Interviewer: This site on RaiA, the bacterial ribosome-associated translation inhibitor, mixes oily side chains with charged and polar ones, mostly on helices. How can a nanobody cover the oily parts while satisfying the polar groups beside them?

The target sequence is: MRTQITAVHFNATDTLKDFAETEVQRLLKFADDILHCEIEFTFNKQDKKTNIHISVDGTVLNASAISDDFRKSTVLAVDKLEVQVKKYKEKTHAKH

The starting nanobody is: EVQLVESGGGVVQPGGSLRLSCAASGFTFRYYAMAWYRQAAGIERELIASIFSSGKTTYVDSVKGRFTISRDNSENTMYLQMNSLRAEDTGLYYCARISFPTDEADYWGQGTLVTVSS

Predicted complex (target, then binder):
């Protein structure tokens, strides 16, 4: 899985990038065919938003979350995306 | 409150091995990068190894190939396996938490003493 990180109007530190890359790897438990993952960090005052897009079998799935800490927002966004990946894979299996 | 408690120090002969542990509490351990520092008598603390929340590691040249840093996020514990110990490795070994977002050490343990002597 190839991961790209963008931080809008700030520089993400090495520890934030490392944390985010590791969190999105949780999704591989449910979809080993994820080719591309894009992570975007934005903020408005104390609101820290993490937005995540993944490419699965030609489909794009996305989720986002806001909290006071980008690490927490990333965990929450990945949790939402995990639900979507499971639902997508269940539909695929149901057609066999 | 943040607490870091080192253990596993002792006296060992050159060429010997020791395994240090750092028990962490008072924060969400898996969110933080962690590091080992050491301090020889009369010298400032020096970074020797670090480990990201992912388990990705870095080492200074003097310990590469001899020391292995690791972590167990389920036990809130970091480790340092020290092999092929030398007299120059003698010192007080500190566990440190790496601050977010500055990426600098912000909390320290009390240290555990390692003595390498023949």
């Amino acid at each position: 899985m190839r991961t790209q990180i963008t931080a809008v109007h700030f520089n993400a530190t090495d520890t934030l990038k490392d944390f985010a890359e590791t969190e999105v790897q949780r999704l591989l438990k449910f979809a080993d065919d994820i080719l591309h993952c894009e992570i975007e960090f934005t903020f408005n005052k104390q609101d820290k938003k993490t937005n995540i897009h993944i490419s699965v079998d030609g489909t794009v799935l996305n989720a986002s979350a806001i909290s006071d800490d980008f690490r927490k927002s990333t965990v929450l966004a990945v949790d939402k995306l995990e639900v979507q990946v499971k639902k997508y894979k269940e539909k695929t299996h149901a057609k066999h | 409150e943040v607490q870091l408690v080192e253990s596993g120090g002792g006296v060992v002969q050159p060429g010997g091995s020791l395994r240090l542990s750092c028990a962490a509490s008072g924060f969400t351990f898996r969110y933080y990068a962690m590091a080992w520092y050491r301090q020889a008598a009369g010298i400032e603390r020096e970074l020797i190894a670090s480990i990201f929340s992912s388990g990705k590691t870095t080492y200074v040249d003097s310990v590469k190939g001899r020391f292995t840093i690791s972590r167990d996020n389920s036990e809130n514990t970091m480790y340092l396996q020290m092999n092929s110990l030398r007299a120059e490795d003698t010192g007080l070994y500190y566990c440190a938490r790496i601050s977010f977002p500055t990426d600098e050490a912000d909390y320290w343990g009390q240290g555990t003493l390692v003595t390498v002597s023949s």

Designer: We can explore that by comparing each step with the template, the best design so far. All structures and binding effects here are model predictions, and experiments might show something different. Numbering runs sequentially along each chain and follows no antibody scheme.

Interviewer: The first step changes the binder's Lys56 to Phe and Thr58 to Ser in CDR2, and Pro101 to Phe in CDR3. What happens?

Designer: It underperforms the starting design in silico by a wide margin. Lys56 only grazes target Asp18, Pro101 grazes target Thr13, and Thr58 has no lasting contact. The variant cannot be placed reliably on the target, and those faint contacts don't explain why.

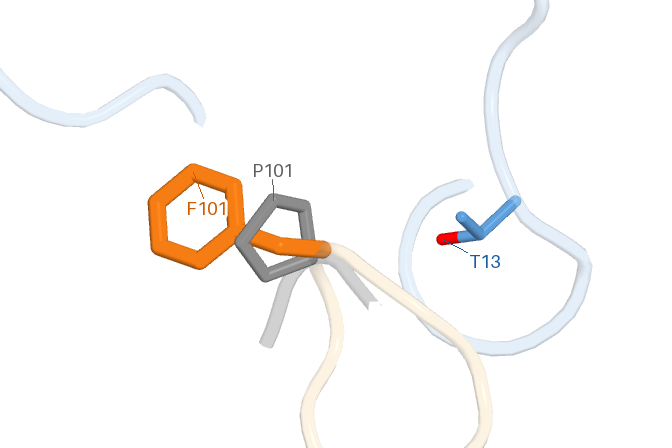
Binder Pro101 to Phe is shown near target Thr13, with the old side chain gray, the new one orange and the target blue. The close-ups each come from a single predicted structure, whose polar contacts are dashed; some don't hold up in repeat predictions, and the text doesn't count them.

Interviewer: What about Tyr31 to Asn in CDR1, with Ser53 to Phe and Ser54 to Asn in CDR2?

Designer: That greatly underperforms in silico. In the template, Tyr31 lies against target Phe19, Arg71 and Val75, while both serines hydrogen-bond to target Asp18. The variant has no dependable placement. Losing the aromatic ring or crowding the aspartate could each be responsible.

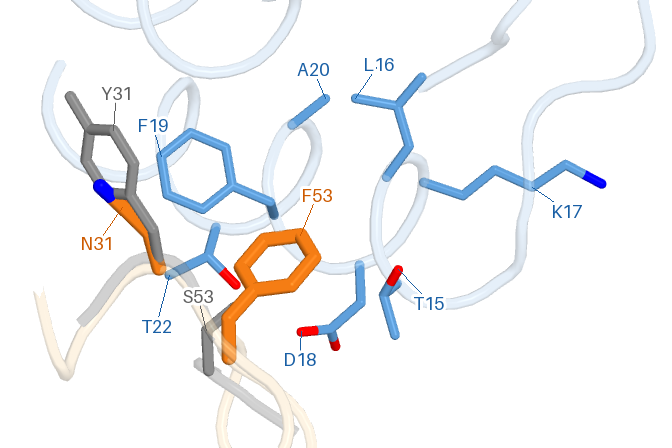
Tyr31 to Asn and Ser53 to Phe are overlaid on the template's pose, near target Asp18, Phe19 and Thr22.

Interviewer: And Phe100 to Leu alone, in CDR3?

Designer: It underperforms in silico, though less severely. The ring rests against target Leu16 and Arg71, and with leucine the binding geometry becomes uncertain. Leucine is still oily, so shape probably matters here too.

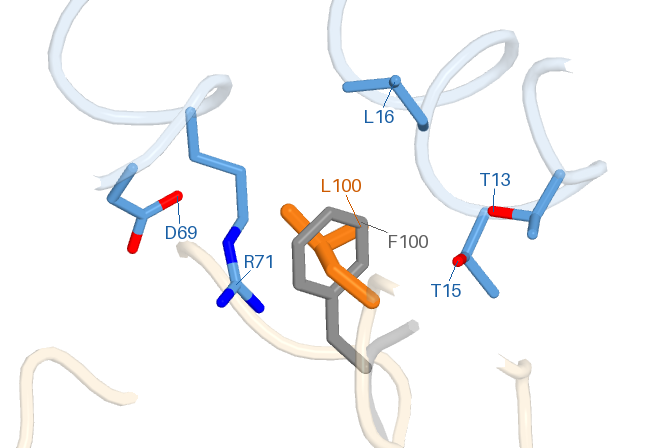
Phe100 to Leu appears with target Leu16, Arg71 and their neighbors.

Interviewer: How does Ser53 to Thr fare with Phe100 to Gln?

Designer: The pair underperforms heavily in silico, with no clear docking position. Threonine keeps a hydroxyl but adds a branch near target Asp18, and glutamine brings a polar amide to where the ring meets target Leu16. Either might be costly.

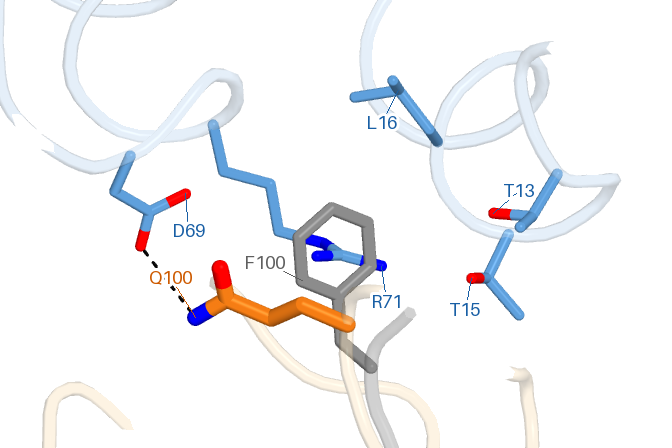
Phe100 to Gln is drawn among target Thr15, Leu16 and Arg71.

Interviewer: Next come Arg30 to Glu in CDR1, Lys56 to Phe and Pro101 to Phe.

Designer: In silico, this underperforms by a long way. Arg30 forms a salt bridge with target Glu23, so a glutamate could turn attraction into repulsion. But the new arrangement is unresolved, and both phenylalanine edits also belong to an earlier losing variant.

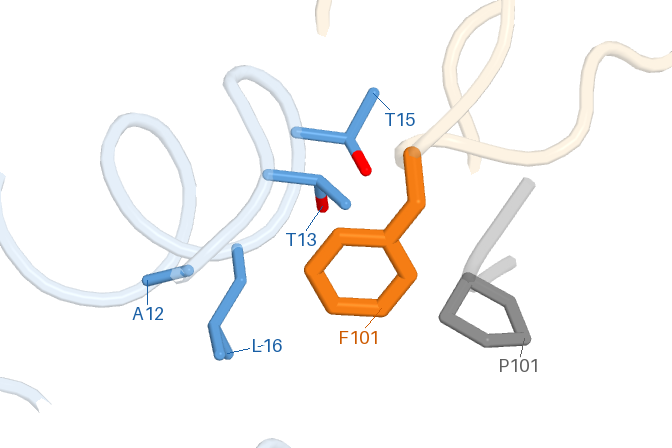
Pro101 to Phe is laid onto the template's pose beside target Ala12, Thr13, Thr15 and Leu16.

Interviewer: What comes of Ala33 to Arg in CDR1, with Thr58 to Ser?

Designer: They underperform sharply in silico, leaving the complex ill-defined. Ala33 brushes target Thr15, so a long, charged arginine may not fit. Thr58 has no regular partner on the target, but its edit cannot be ruled out.

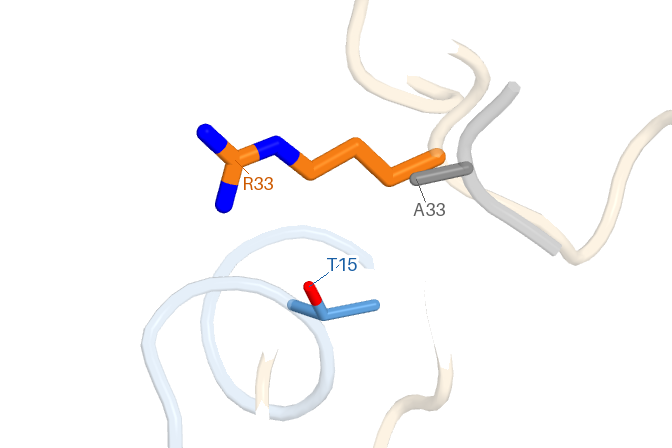
Ala33 to Arg is shown next to target Thr15.

Interviewer: And Arg30 to Leu by itself?

Designer: This underperforms greatly in silico. Leucine cannot make the salt bridge to target Glu23, and no trustworthy placement emerges. Since the edit comes alone, it suggests that this template relies on the arginine, probably for its charge.

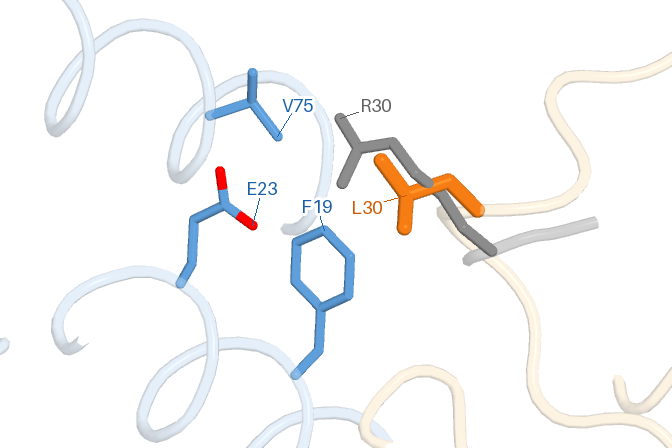
Arg30 to Leu appears with target Phe19, Glu23 and Val75.

Interviewer: What about Ser54 to Asn, with Phe100 to Ile and Asp103 to Asn in CDR3?

Designer: The combination far underperforms in silico, and its docking is uncertain. In the template, Ser54 bonds to target Asp18, Phe100 covers target Leu16, and Asp103 hydrogen-bonds to the target backbone at Asp14 and Thr15. A neutral amide may hold that backbone less well than a carboxylate, but these edits can't be separated.

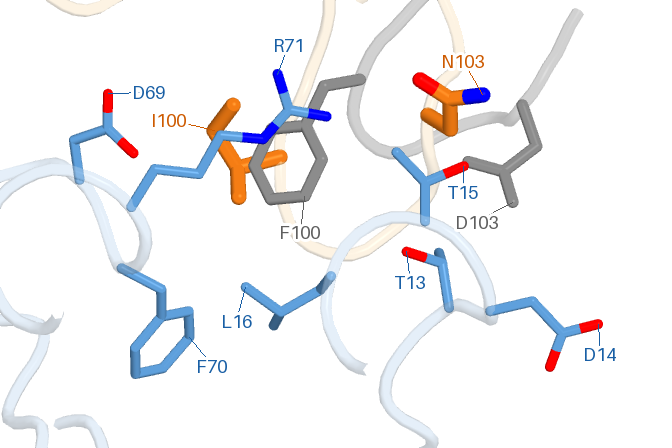
Phe100 to Ile and Asp103 to Asn are drawn with target Thr13 through Leu16, Phe70 and Arg71.

Interviewer: Now Ser53 to Val, with Ala105 to Pro in CDR3?

Designer: This outperforms the template in silico, and both edits carry forward. Val53 gives up the serine hydroxyl, yet bonds to target Asp18 through its backbone and nestles against target Phe19 and Thr22. A small oily group plausibly suits that patch. Position 105 makes no lasting contact before or after, although proline might stiffen the loop, so neither edit earns sole credit.

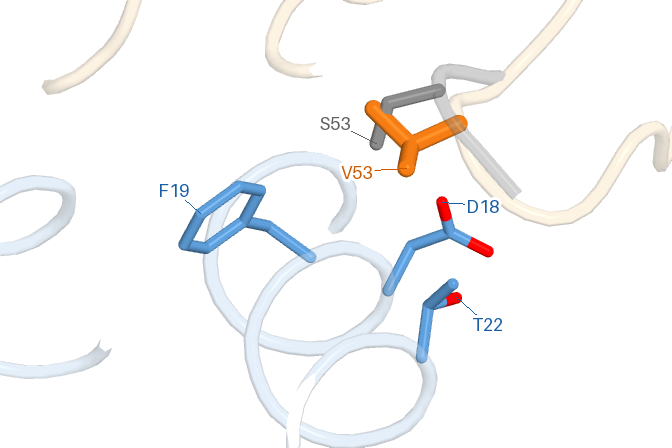
Ser53 to Val is shown with target Asp18, Phe19 and Thr22.

Interviewer: On that template, what does Tyr32 to Arg do in CDR1?

Designer: It underperforms badly in silico. Tyr32 lies against target Arg71, and the variant finds no convincing fit. Replacing an aromatic partner with another positive charge probably introduces repulsion.

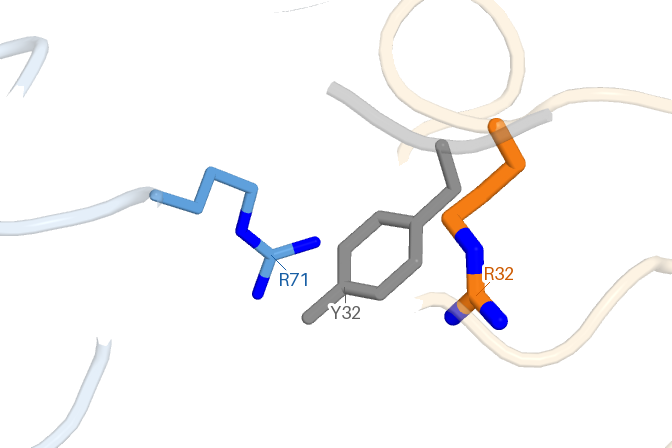
Tyr32 to Arg appears beside target Arg71.

Interviewer: How about Phe52 to Tyr in CDR2, with Ser99 to Asp and Phe100 to Val in CDR3?

Designer: The result is about level in silico, so the template stays. Tyr52 keeps the ring's contacts with target Asp14, Thr15 and Asp18. Position 99 trades a glancing contact with target Arg71 for one with Thr15. Val100 loses target Phe70 but keeps Leu16 and Arg71, and its backbone bonds to Thr13 and Thr15. Elsewhere, binder Tyr32 gains a hydrogen bond to target Arg71, while binder Asp103 loses its bond to target Thr13 and approaches the like-charged Asp14. Gains and losses may cancel.

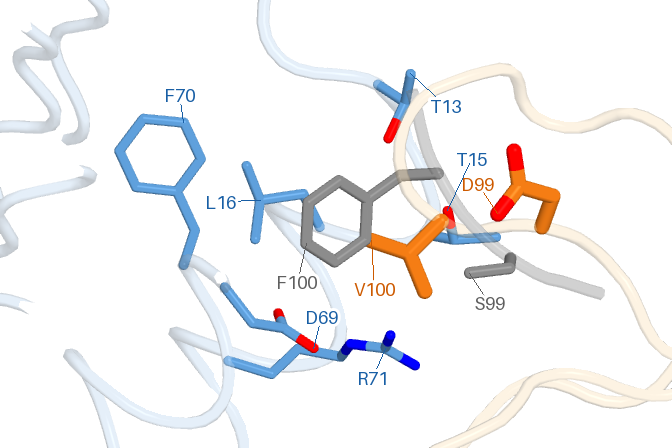
Phe100 to Val and Ser99 to Asp are drawn near target Thr13, Thr15, Leu16, Phe70 and Arg71.

Interviewer: And Phe52 to Tyr and Phe100 to Val with Pro101 to Met?

Designer: That set outperforms in silico and becomes the template. Where proline only skims target Thr13, the long, flexible methionine reaches target Lys48 and Phe70, perhaps making up for the Phe70 contact lost at position 100. Val100 still meets target Leu16 and Arg71 and adds a backbone bond to Thr13, while Tyr52 keeps the same neighbors.

The surroundings shift too. Binder Tyr32 gains a hydrogen bond to target Arg71, and the backbone of binder Ser99 bonds to target Thr15. Binder Tyr31 loses its backbone bond to target Arg71. Binder Asp103 nears target Asp14, losing its bond to Thr13 and its close packing with Thr15.

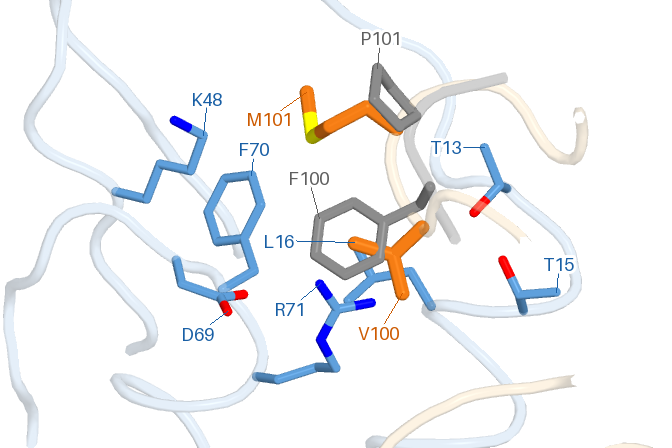
Phe100 to Val and Pro101 to Met are shown with target Thr13, Leu16, Lys48, Phe70 and Arg71.

Interviewer: What happens with Ser99 to Asp alone?

Designer: In silico it outperforms the template, so Asp99 is kept. The backbone bond to target Thr15 disappears and the aspartate has no persistent target partner, so the contacts don't explain the gain. This design differs from the earlier level variant only by Pro101 to Met, which supports a benefit from methionine in this setting.

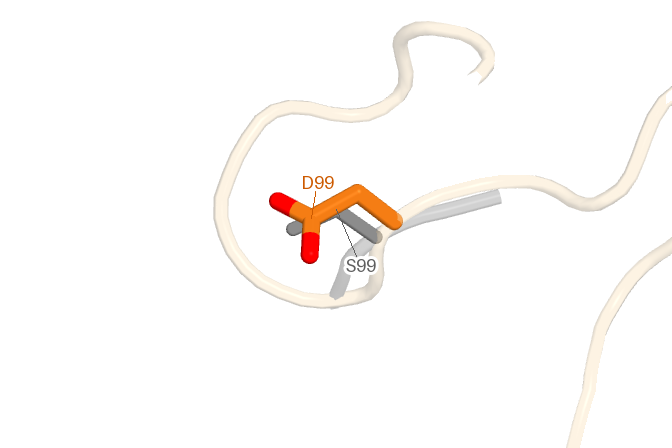
Ser99 to Asp is shown with no target residue near enough to draw.

Interviewer: And Ser54 to Thr?

Designer: It underperforms steeply in silico. Ser54 holds target Asp18 through both backbone and side chain, and with threonine the binder has no reliable placement. The hydroxyl survives, so the added methyl may crowd the site or misdirect the bond.

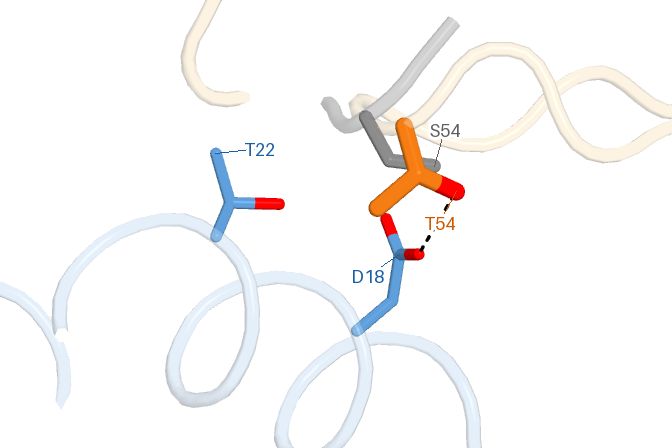
Ser54 to Thr appears with target Asp18 and Thr22.

Interviewer: What does Asp103 to Thr give?

Designer: A variant that underperforms by a large margin in silico. Asp103 hydrogen-bonds to the backbone of target Asp14 and Thr15, and to the Thr15 side chain. Threonine merely brushes target Thr13 and Thr15. Those bonds seem to be worth more than relief from the negative charge of Asp14.

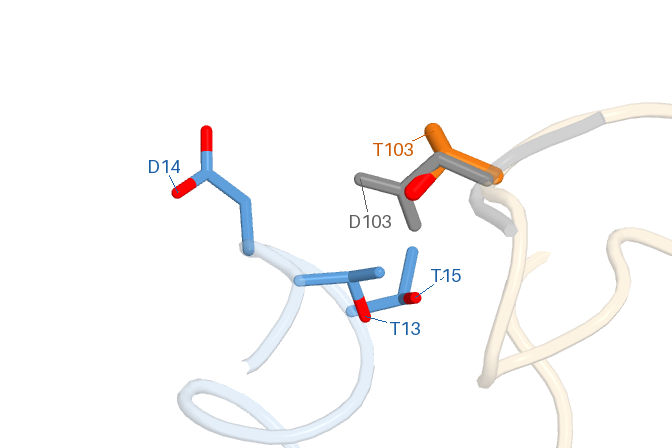
Asp103 to Thr is drawn beside target Thr13, Asp14 and Thr15.

Interviewer: How about Ser54 to Gly with Asp103 to Tyr?

Designer: Together they greatly underperform in silico, and the fit is unresolved. Glycine removes the hydroxyl that bonds to target Asp18, and tyrosine replaces the carboxylate at target Asp14 and Thr15 with a bulky ring. Both losses could contribute.

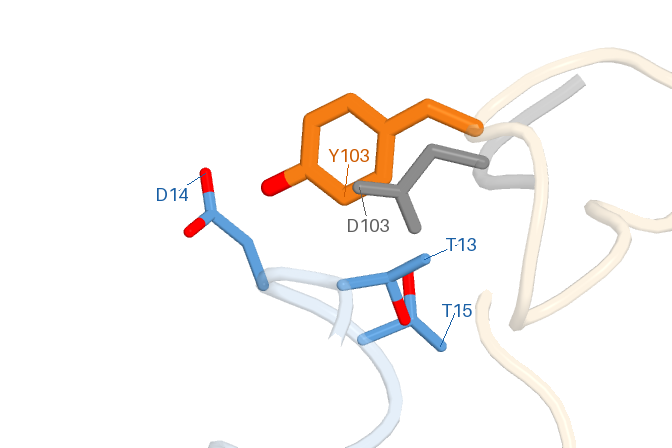
Asp103 to Tyr is overlaid on the template's pose near target Thr13, Asp14 and Thr15.

Interviewer: And Met101 to Ile?

Designer: Isoleucine far underperforms methionine in silico. In the current template, Met101 touches target Phe10 and Phe70, whereas Ile101 retains only Phe70. The shorter, branched chain apparently cannot span both rings.

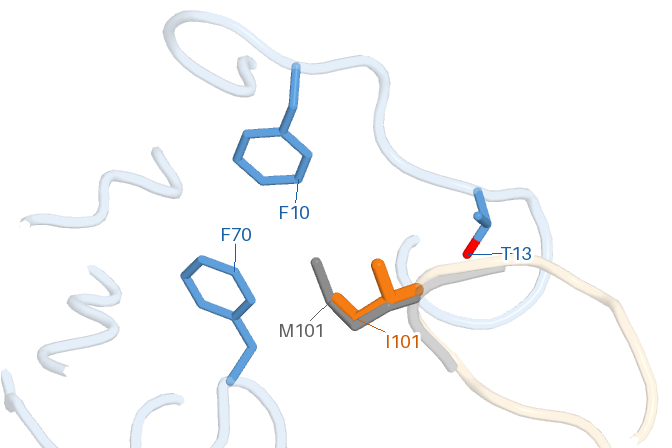
Met101 to Ile is shown with target Phe10, Thr13 and Phe70.

Interviewer: What about Tyr31 to Arg, Tyr32 to Trp and Ser54 to Phe?

Designer: This step underperforms severely in silico, with no credible docking. Arginine puts a charge where Tyr31 covers target Phe19 and Val75. Tryptophan alters the ring that lies against and bonds to target Arg71, and phenylalanine has no hydroxyl for target Asp18. Any of these could account for the drop.

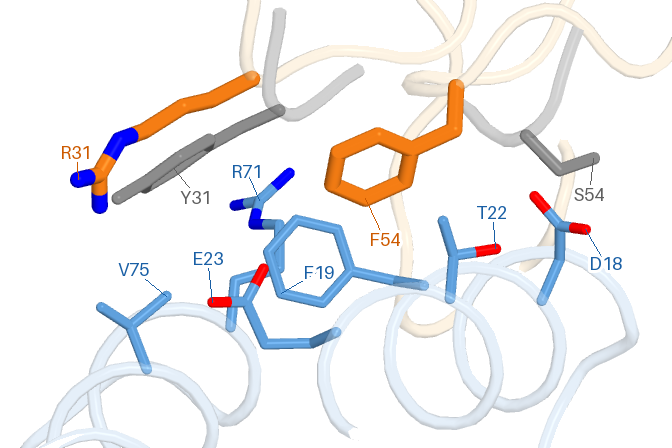
Tyr31 to Arg and Ser54 to Phe appear with target Asp18, Phe19, Thr22, Arg71 and Val75.

Interviewer: Which design comes out best overall?

Designer: The one carrying Phe52 to Tyr, Ser53 to Val, Ser99 to Asp, Phe100 to Val, Pro101 to Met and Ala105 to Pro. It far outperforms the start in silico, and its interface is predicted with confidence.

Its sequence is: EVQLVESGGGVVQPGGSLRLSCAASGFTFRYYAMAWYRQAAGIERELIASIYVSGKTTYVDSVKGRFTISRDNSENTMYLQMNSLRAEDTGLYYCARIDVMTDEPDYWGQGTLVTVSS

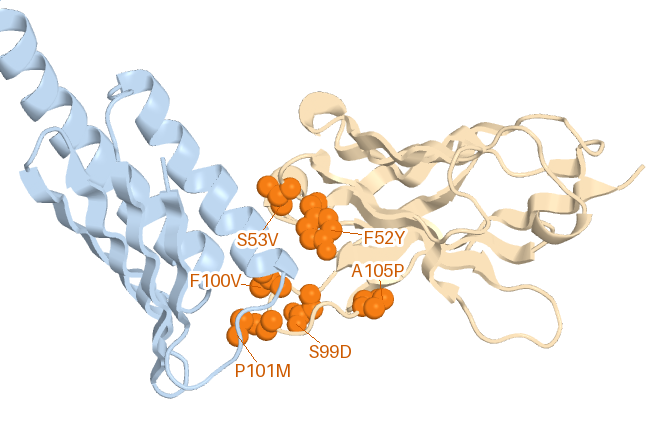
The final complex shows the target in pale blue and the binder in pale orange, with side chains that differ from the start as orange spheres.

Interviewer: So what does this target want from a binder?

Designer: The predictions favor precise polar contacts flanked by well-fitted oily ones. On the polar side, they favor a small serine at binder position 54 for target Asp18, and an aspartate at 103 for the backbone of target Asp14 and Thr15. Around these, binder Tyr31 covers target Phe19 and Val75, binder Tyr32 partners target Arg71, and an aromatic ring at 52 lies over target Asp14, Thr15 and Asp18.

The best design also sets compact valines at 53, against target Phe19 and Thr22, and at 100, against target Leu16 and Arg71, though neither is tested alone. At 101, the predictions favor methionine's reach to target Phe10 and Phe70. They also prefer binder Asp99, for unclear reasons, and binder Arg30 in the starting design, although its salt bridge is not among the final contacts.

They disfavor enlarging binder Ser54, removing the carboxylate at 103, shortening Met101 to a branched chain, or facing target Arg71 with another positive charge. Even conservative swaps can cost much of the predicted binding, so each side chain needs the shape as well as the chemistry for its place.